A site built from helices poses a mixed chemical problem. Nonpolar side chains lie among polar ones, and a binder has to fit both while making up for the water it displaces. Here the target is protein FAM136A from Nannochloropsis gaditana, whose largely helical site mingles glutamines with leucines and valines, and the binder is a nanobody.

Target sequence: MTDPQARLQAAVTTCMDKLDRAYIRKLSKNAYSCMAACHDHSSYTSQDVQQCVGACSTGLQEINALISNELQYFQNRLQRCQQSCEDEVRDTQAKAGGGKPDPSQQAKLQGIYDKCVGKCVDTHLPLVNAMEAKLAGECKKRL

Starting nanobody: DVQLQASGGGSVQAGGSLRLSCVASQNIVKDYFMGWYRQVPGSQRERVALIVFKFPILAGSVEGRFTISRDNAKNSIYLQMNNLKPEDSAVYYCRAYGLSSYWGQGTQVTVSS

Modelled complex:
């Protein structure tokens, strides 16, 4: 079976790269242009410049918060699924008498865990697509 | 069983700098989302920085002052904290998350006026 963690890494990396290429770089360019203009006012105090710069980056800061929240929500769901896989292994071991497993029993328990975690990733990969669509919509609102 | 060890905290005057380190006991840093959180007594833990493989994401309150980085060879992540303010005082925790989630023991950062 393909490594479930690697499959997850690939999906999220692809999602982040798409958002970066399509939206975040444009938002960043706009913010940096705005910030540069803040420094052109000879009448601004240092605090005036700082306030001006802060206002330029509000949209980017909101997007960063949204990305972080979506990733945490996604991770919390995966963690609950993975914890259920641990419980399945524990229950199976208890059903078989609970002692130290021999190599054959350990391989069986590992197989149960690996299959379960693979399903966790399969079940949750479509959520990465939904997350991408949601975040893309939020980025578009601020362009 | 993965353990994360955060270090590098300490006391510093406002305007100073600190660099926090987080080392994982197993080779997971290259494959996991990594982050830094902080907590002031009586408050909920707040997300400070996140690194999604090569994509750093910083909270607005630390944007421009903090930098998160990853060193896969040392199985570590770092938080460079510059221009520290008293409101940055907190216990800082590192986190690894992917299929599983792991938290480090905190490291105290104290910024005096």
């Amino acid at each position: 079976m393909t490594d479930p963690q690697a499959r997850l890494q690939a999906a999220v990396t692809t999602c982040m790269d798409k958002l970066d290429r399509a939206y975040i770089r444009k938002l960043s360019k706009n913010a940096y242009s705005c910030m540069a203009a803040c420094h052109d006012h000879s009448s601004y105090t240092s605090q005036d410049v700082q306030q001006c710069v802060g206002a330029c980056s509000t949209g980017l800061q909101e997007i960063n918060a949204l990305i972080s929240n979506e990733l945490q929500y996604f991770q919390n769901r995966l963690q609950r699924c993975q914890q259920s896989c641990e419980d399945e292994v524990r229950d199976t071991q208890a059903k078989a008498g609970g002692g130290k497993p021999d190599p054959s029993q350990q391989a069986k328990l590992q197989g149960i865990y690996d299959k379960c975690v693979g399903k966790c990733v399969d079940t949750h990969l479509p959520l990465v697509n939904a997350m991408e669509a949601k975040l893309a919509g939020e980025c578009k609102k601020r362009l | 069983d993965v353990q994360l060890q955060a270090s590098g905290g300490g006391s510093v005057q406002a305007g100073g700098s600190l660099r926090l380190s987080c080392v994982a006991s197993q080779n997971i840093v290259k494959d996991y989302f990594m982050g830094w959180y902080r907590q002031v007594p009586g408050s909920q833990r707040e997300r400070v920085a996140l690194i999604v493989f090569k994509f750093p994401i910083l909270a607005g309150s630390v944007e421009g002052r903090f930098t998160i980085s990853r060193d896969n060879a040392k199985n570590s992540i770092y938080l460079q904290m510059n221009n520290l303010k008293p409101e940055d005082s907190a216990v800082y925790y590192c986190r690894a998350y992917g299929l599983s989630s792991y938290w480090g023991q905190g490291t105290q950062v104290t910024v005096s006026s």

All structures here are computed rather than measured, so every effect on binding is a prediction too. Residues are numbered sequentially along each chain, without an antibody numbering scheme. Each step makes a swap in the baseline, the best design so far.

What happens with I57->V, which shortens a branched side chain in the nanobody's CDR2 loop?

Result: The variant scores below the baseline. I57 rests against target N64 and I67, whereas valine, one carbon smaller, reaches only N64. The lost nonpolar contact with I67 is the likely cost, and isoleucine stays.

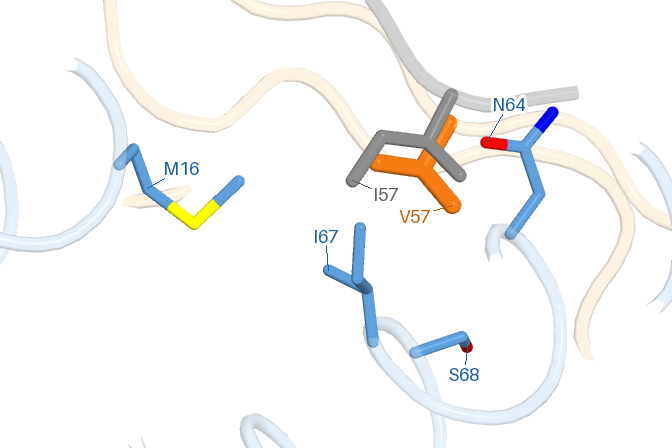
I57->V is shown with target M16, N64, I67 and S68, with the old side chain gray, the new one orange and target residues blue. Throughout, dashed lines are the polar contacts of just the one model drawn; the text counts only contacts that most of the models share.

In CDR3, what is the effect of adding a methyl group through G98->A?

Result: This swap is predicted to destabilize the complex greatly. The backbone of G98 hydrogen-bonds to target Q75, but with alanine the nanobody cannot be placed reliably. Glycine allows backbone shapes that other residues resist, and the loop may depend on one of them.

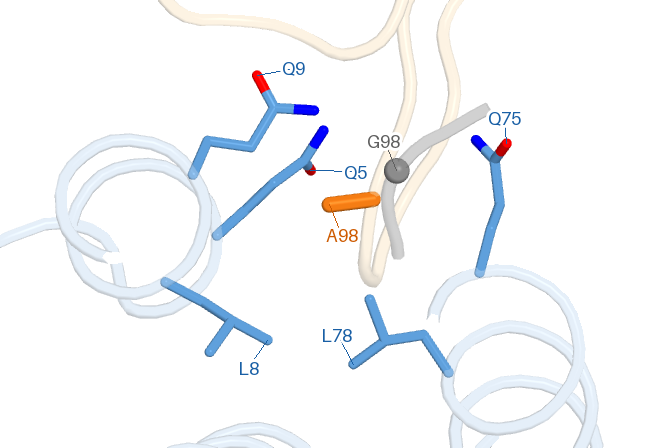
G98->A is shown among target Q5, L8, Q9, Q75 and L78.

How does the design respond when the next CDR3 residue is trimmed by L99->A?

Result: It scores far below the baseline. L99 nestles among target P4, Q5, V117 and V121, and its backbone hydrogen-bonds to Q5. The alanine variant has no dependable bound arrangement. Since alanine has the same backbone groups, the missing nonpolar bulk is the more plausible cause.

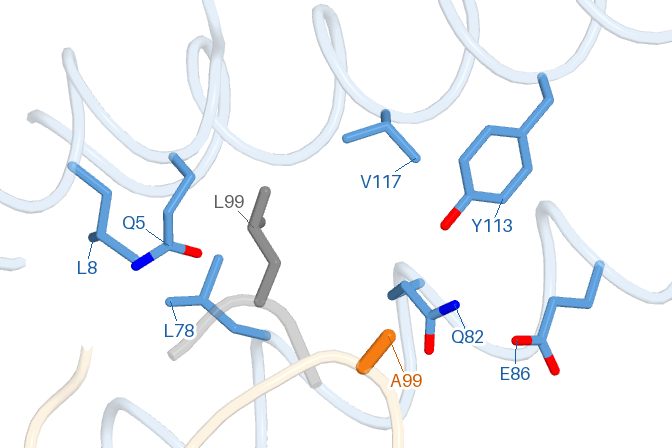
L99->A is overlaid on the earlier design's pose, near target Q5, L8, L78 and V117.

What does F33->H do, exchanging one ring for another in CDR1?

Result: A large destabilization is predicted. F33 lies against target V12, and with histidine the binding geometry becomes uncertain. A smaller, more polar ring is probably a poor partner for valine, whose side chain offers no hydrogen bonds.

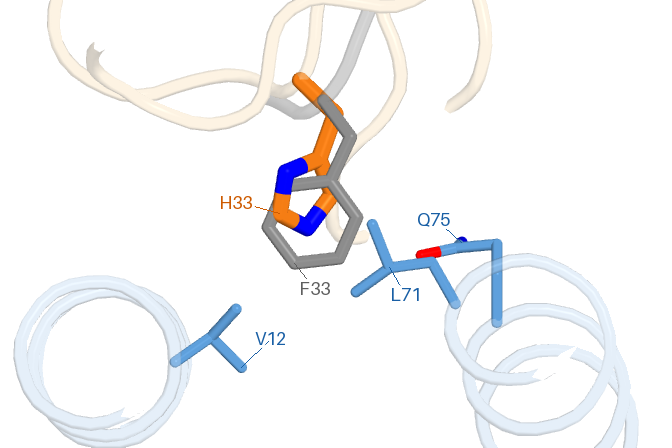
F33->H appears beside target V12, L71 and Q75.

Back in CDR2, how does an amide compare with an aromatic ring in F55->N?

Result: Asparagine scores far below phenylalanine. F55 spreads over target M16, D17 and D20, while the variant yields no trustworthy placement. Although the aspartates are polar, this stretch of helix seems to favor a broad ring that can also cover the methionine.

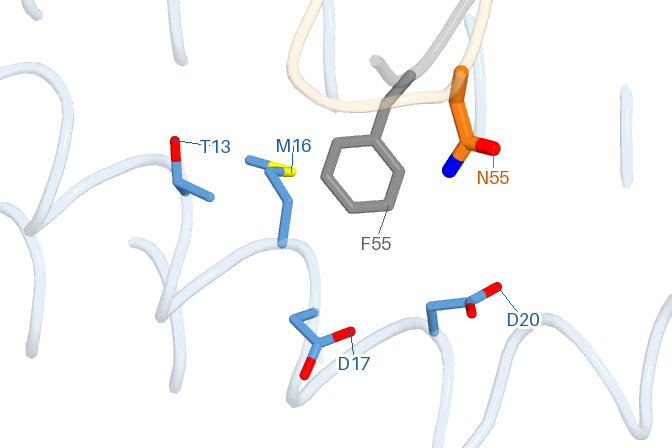
F55->N is drawn with target T13, M16, D17 and D20.

What if CDR3 takes on a negative charge through G98->D?

Result: The swap is predicted to destabilize the complex severely. The model no longer settles on a reliable interface, so the fate of the backbone bond to target Q75 is unknown. Burying a charge may be costly, but neutral alanine also fares badly, which points to the loss of glycine itself.

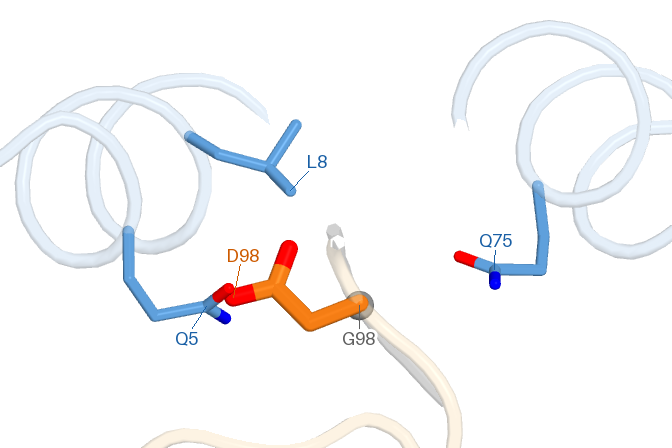
G98->D is superimposed on the earlier design's pose, with target Q5, L8 and Q75.

How does F53->I fare, replacing a CDR2 ring with a branched hydrocarbon?

Result: It scores about level with the baseline and is not adopted. Phenylalanine contacts target Q9 and V12, and isoleucine contacts Q9 and T13. The apparently even trade suggests that this position does not need an aromatic ring.

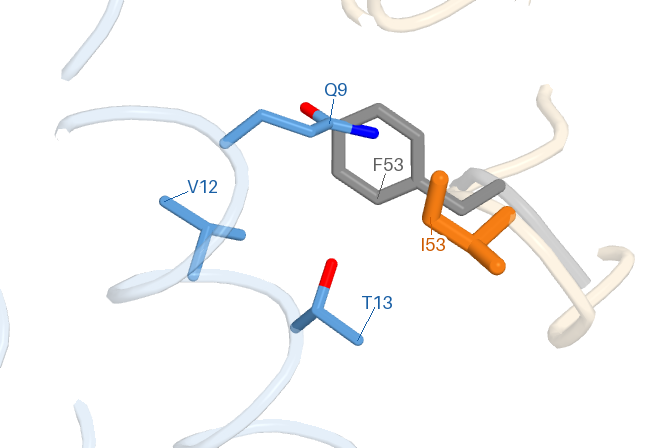
F53->I is shown next to target Q9, V12 and T13.

What comes of L99->D, which keeps a branched shape in CDR3 but makes it acidic?

Result: The design falls far below the baseline. Leucine's fit against target P4, Q5, V117 and V121 gives way to an unresolved binding mode. A carboxylate would have to shed water to enter these mostly nonpolar surroundings, probably with little in return.

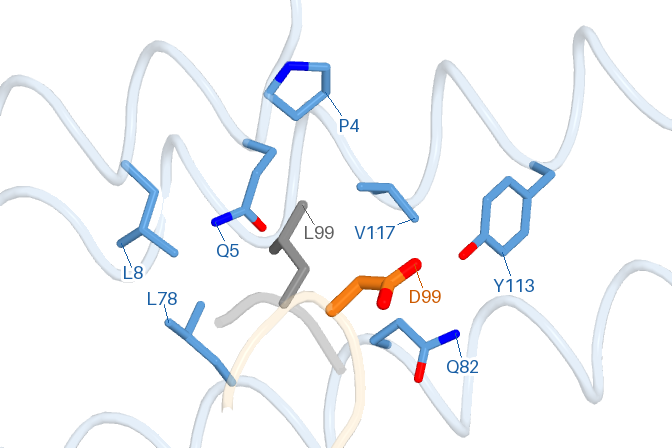
L99->D is laid onto the earlier design's pose, among target P4, Q5, L8, L78 and V117.

What happens when G98->F puts a large ring into CDR3?

Result: The variant scores below the baseline. F98 keeps the backbone bond to target Q75 and adds contacts with Q5, L8, Q9 and V12. However, binder L99 loses its contact with target P4 and its backbone bond to Q5, and the backbone bond of binder D31 moves from target Q5 to Q9. The new packing may partly offset the loss of glycine, which would explain a milder penalty than with alanine or aspartate. The starting design remains the baseline.

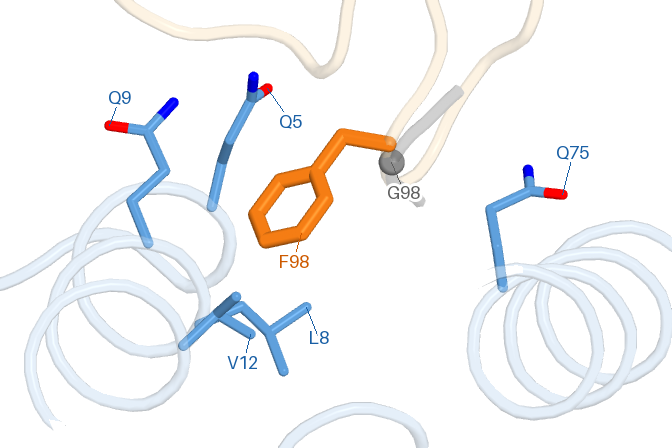
G98->F is pictured with target Q5, L8, Q9, V12 and Q75.

What follows from removing a CDR3 hydroxyl group with Y97->F?

Result: This swap is predicted to stabilize the complex, and it joins the baseline. Both rings lean on target Q75, so the contacts do not explain the gain. One possibility is that tyrosine's hydroxyl is partly shielded from water without finding a good partner.

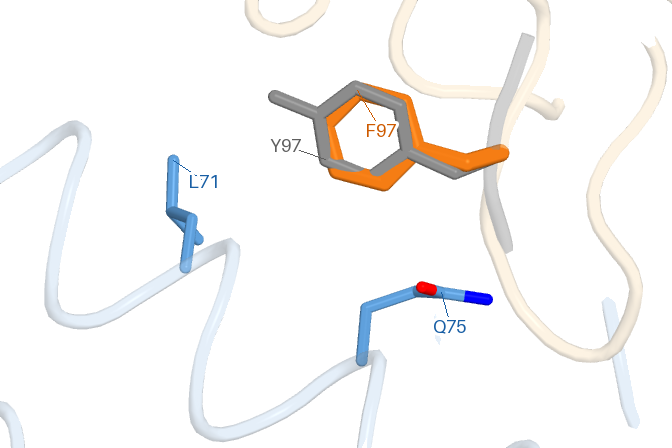
Y97->F is shown alongside target L71 and Q75.

With F97 in place, what does F53->G do by removing a CDR2 side chain altogether?

Result: It scores above the baseline and is carried forward with F97. In the outgoing baseline, F53 sits against target Q9 and T13, which glycine only grazes. Elsewhere, binder D31 gains contact with target A6, binder V52 meets target V12, and binder F55 trades target D17 for I24. Removing the ring may let the neighboring residues settle onto more nonpolar surface, an adjustment that the still bulky isoleucine presumably does not allow.

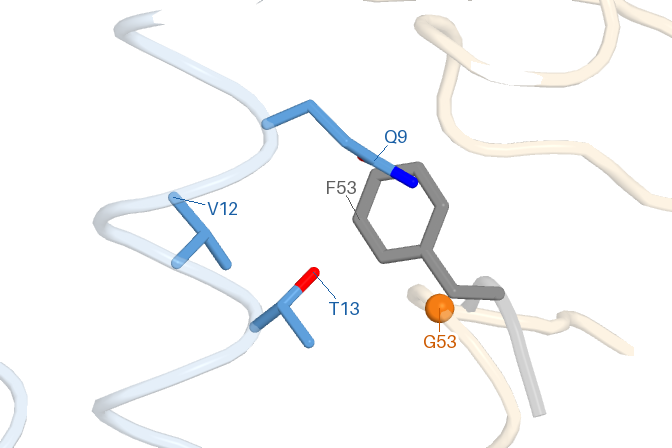
F53->G appears with target Q9, V12 and T13.

How does a longer acidic side chain behave in CDR3, with L99->E?

Result: Glutamate is predicted to destabilize the complex sharply. In the current baseline, L99 is surrounded by target P4, Q5, L8, L78 and V121 and retains its backbone bond to Q5. The variant finds no convincing position on the target. Taken with alanine and aspartate, this suggests that the position needs both bulk and nonpolar character.

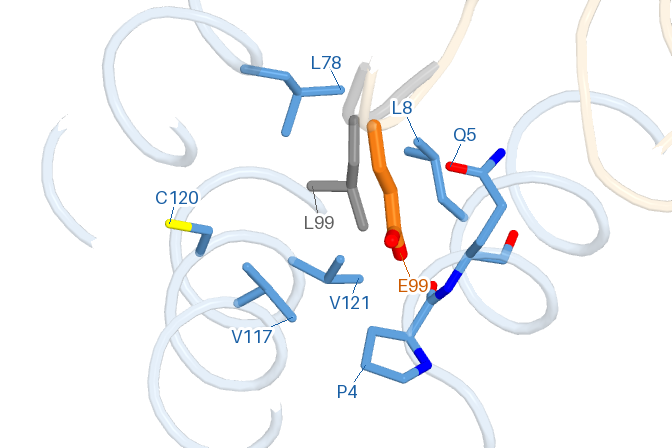
L99->E is overlaid on the earlier design's pose, near target P4, Q5, L8, L78 and V121.

What is the effect of K30->R, which exchanges positively charged groups in CDR1?

Result: Predicted stability is essentially unchanged, so lysine stays. K30 only brushes target Q9, whereas R30 forms a backbone hydrogen bond with it. A bond at the edge of an interface may simply replace one to water, giving little net benefit.

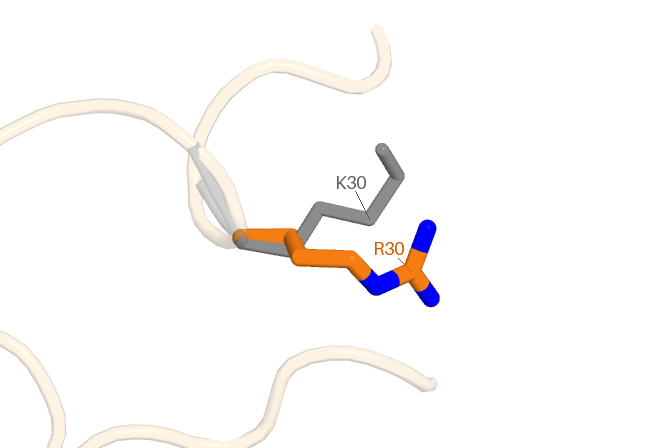
K30->R is shown alone, with no target residue near enough to draw.

What about Y32->F, which takes a hydroxyl group off a CDR1 ring?

Result: The two designs score about the same, and tyrosine is retained. Either ring rests on target Q5, so the hydroxyl appears to matter little here. The same chemical change helps at binder position 97, a reminder that a swap's effect depends on its surroundings.

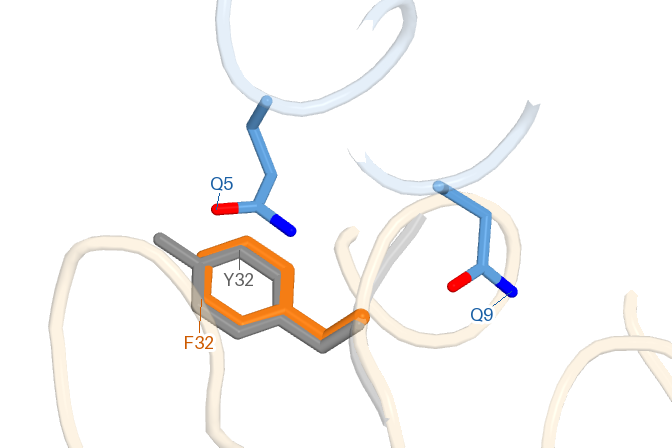
Y32->F is drawn beside target Q5 and Q9.

How does the complex respond to S100->D, which turns a small polar CDR3 residue into an acid?

Result: The variant scores on a par with the baseline and is not kept. Serine makes only glancing contact with target Q75 and Q82, while aspartate lies near the like charge of target E86. Water may screen the repulsion at this peripheral position.

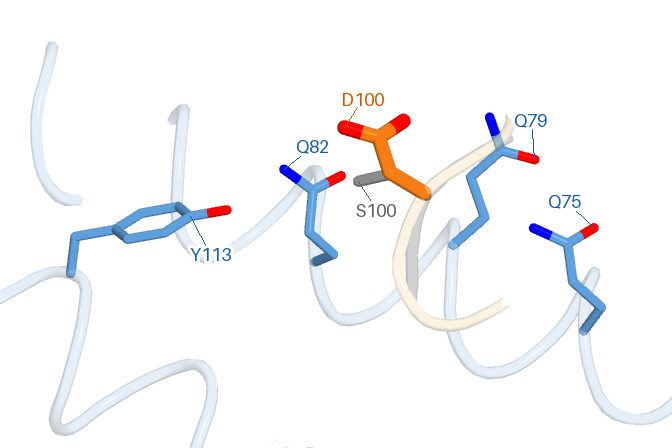
S100->D is shown with target Q75, Q79, Q82 and Y113.

The best design overall combines Y97->F and F53->G. It scores far above the starting nanobody, and its interface is predicted with confidence.

Final nanobody: DVQLQASGGGSVQAGGSLRLSCVASQNIVKDYFMGWYRQVPGSQRERVALIVGKFPILAGSVEGRFTISRDNAKNSIYLQMNNLKPEDSAVYYCRAFGLSSYWGQGTQVTVSS

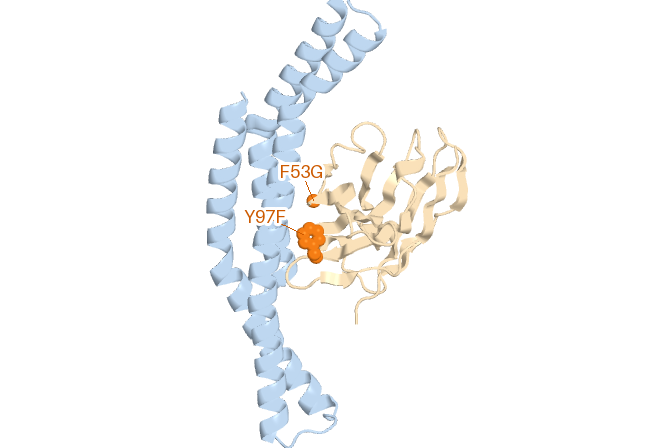
The whole final complex is shown with the target pale blue, the binder pale orange and the side chains that differ from the start as orange spheres.

For this target, the predictions favor nonpolar packing supported by backbone hydrogen bonds. In the binder's CDR3, that means leucine at 99 reaching toward target L8, L78 and V121, glycine at 98 bonding to target Q75, and phenylalanine rather than tyrosine at 97. The other loops do best with F33 against target V12, F55 across target M16, D20, I24 and I67, and I57 against target N64 and I67. Glycine is preferred at binder position 53, apparently because it lets its neighbors fit. Binder D31, R47, L50 and V52 also contact the target, but no swap tests them.

Binder positions 30, 32 and 100 tolerate the swaps tried without a predicted gain. The changes to avoid, by these predictions, are a side chain at 98, a small or acidic residue at 99, polar replacements for the rings at 33 and 55, and a shorter side chain at 57.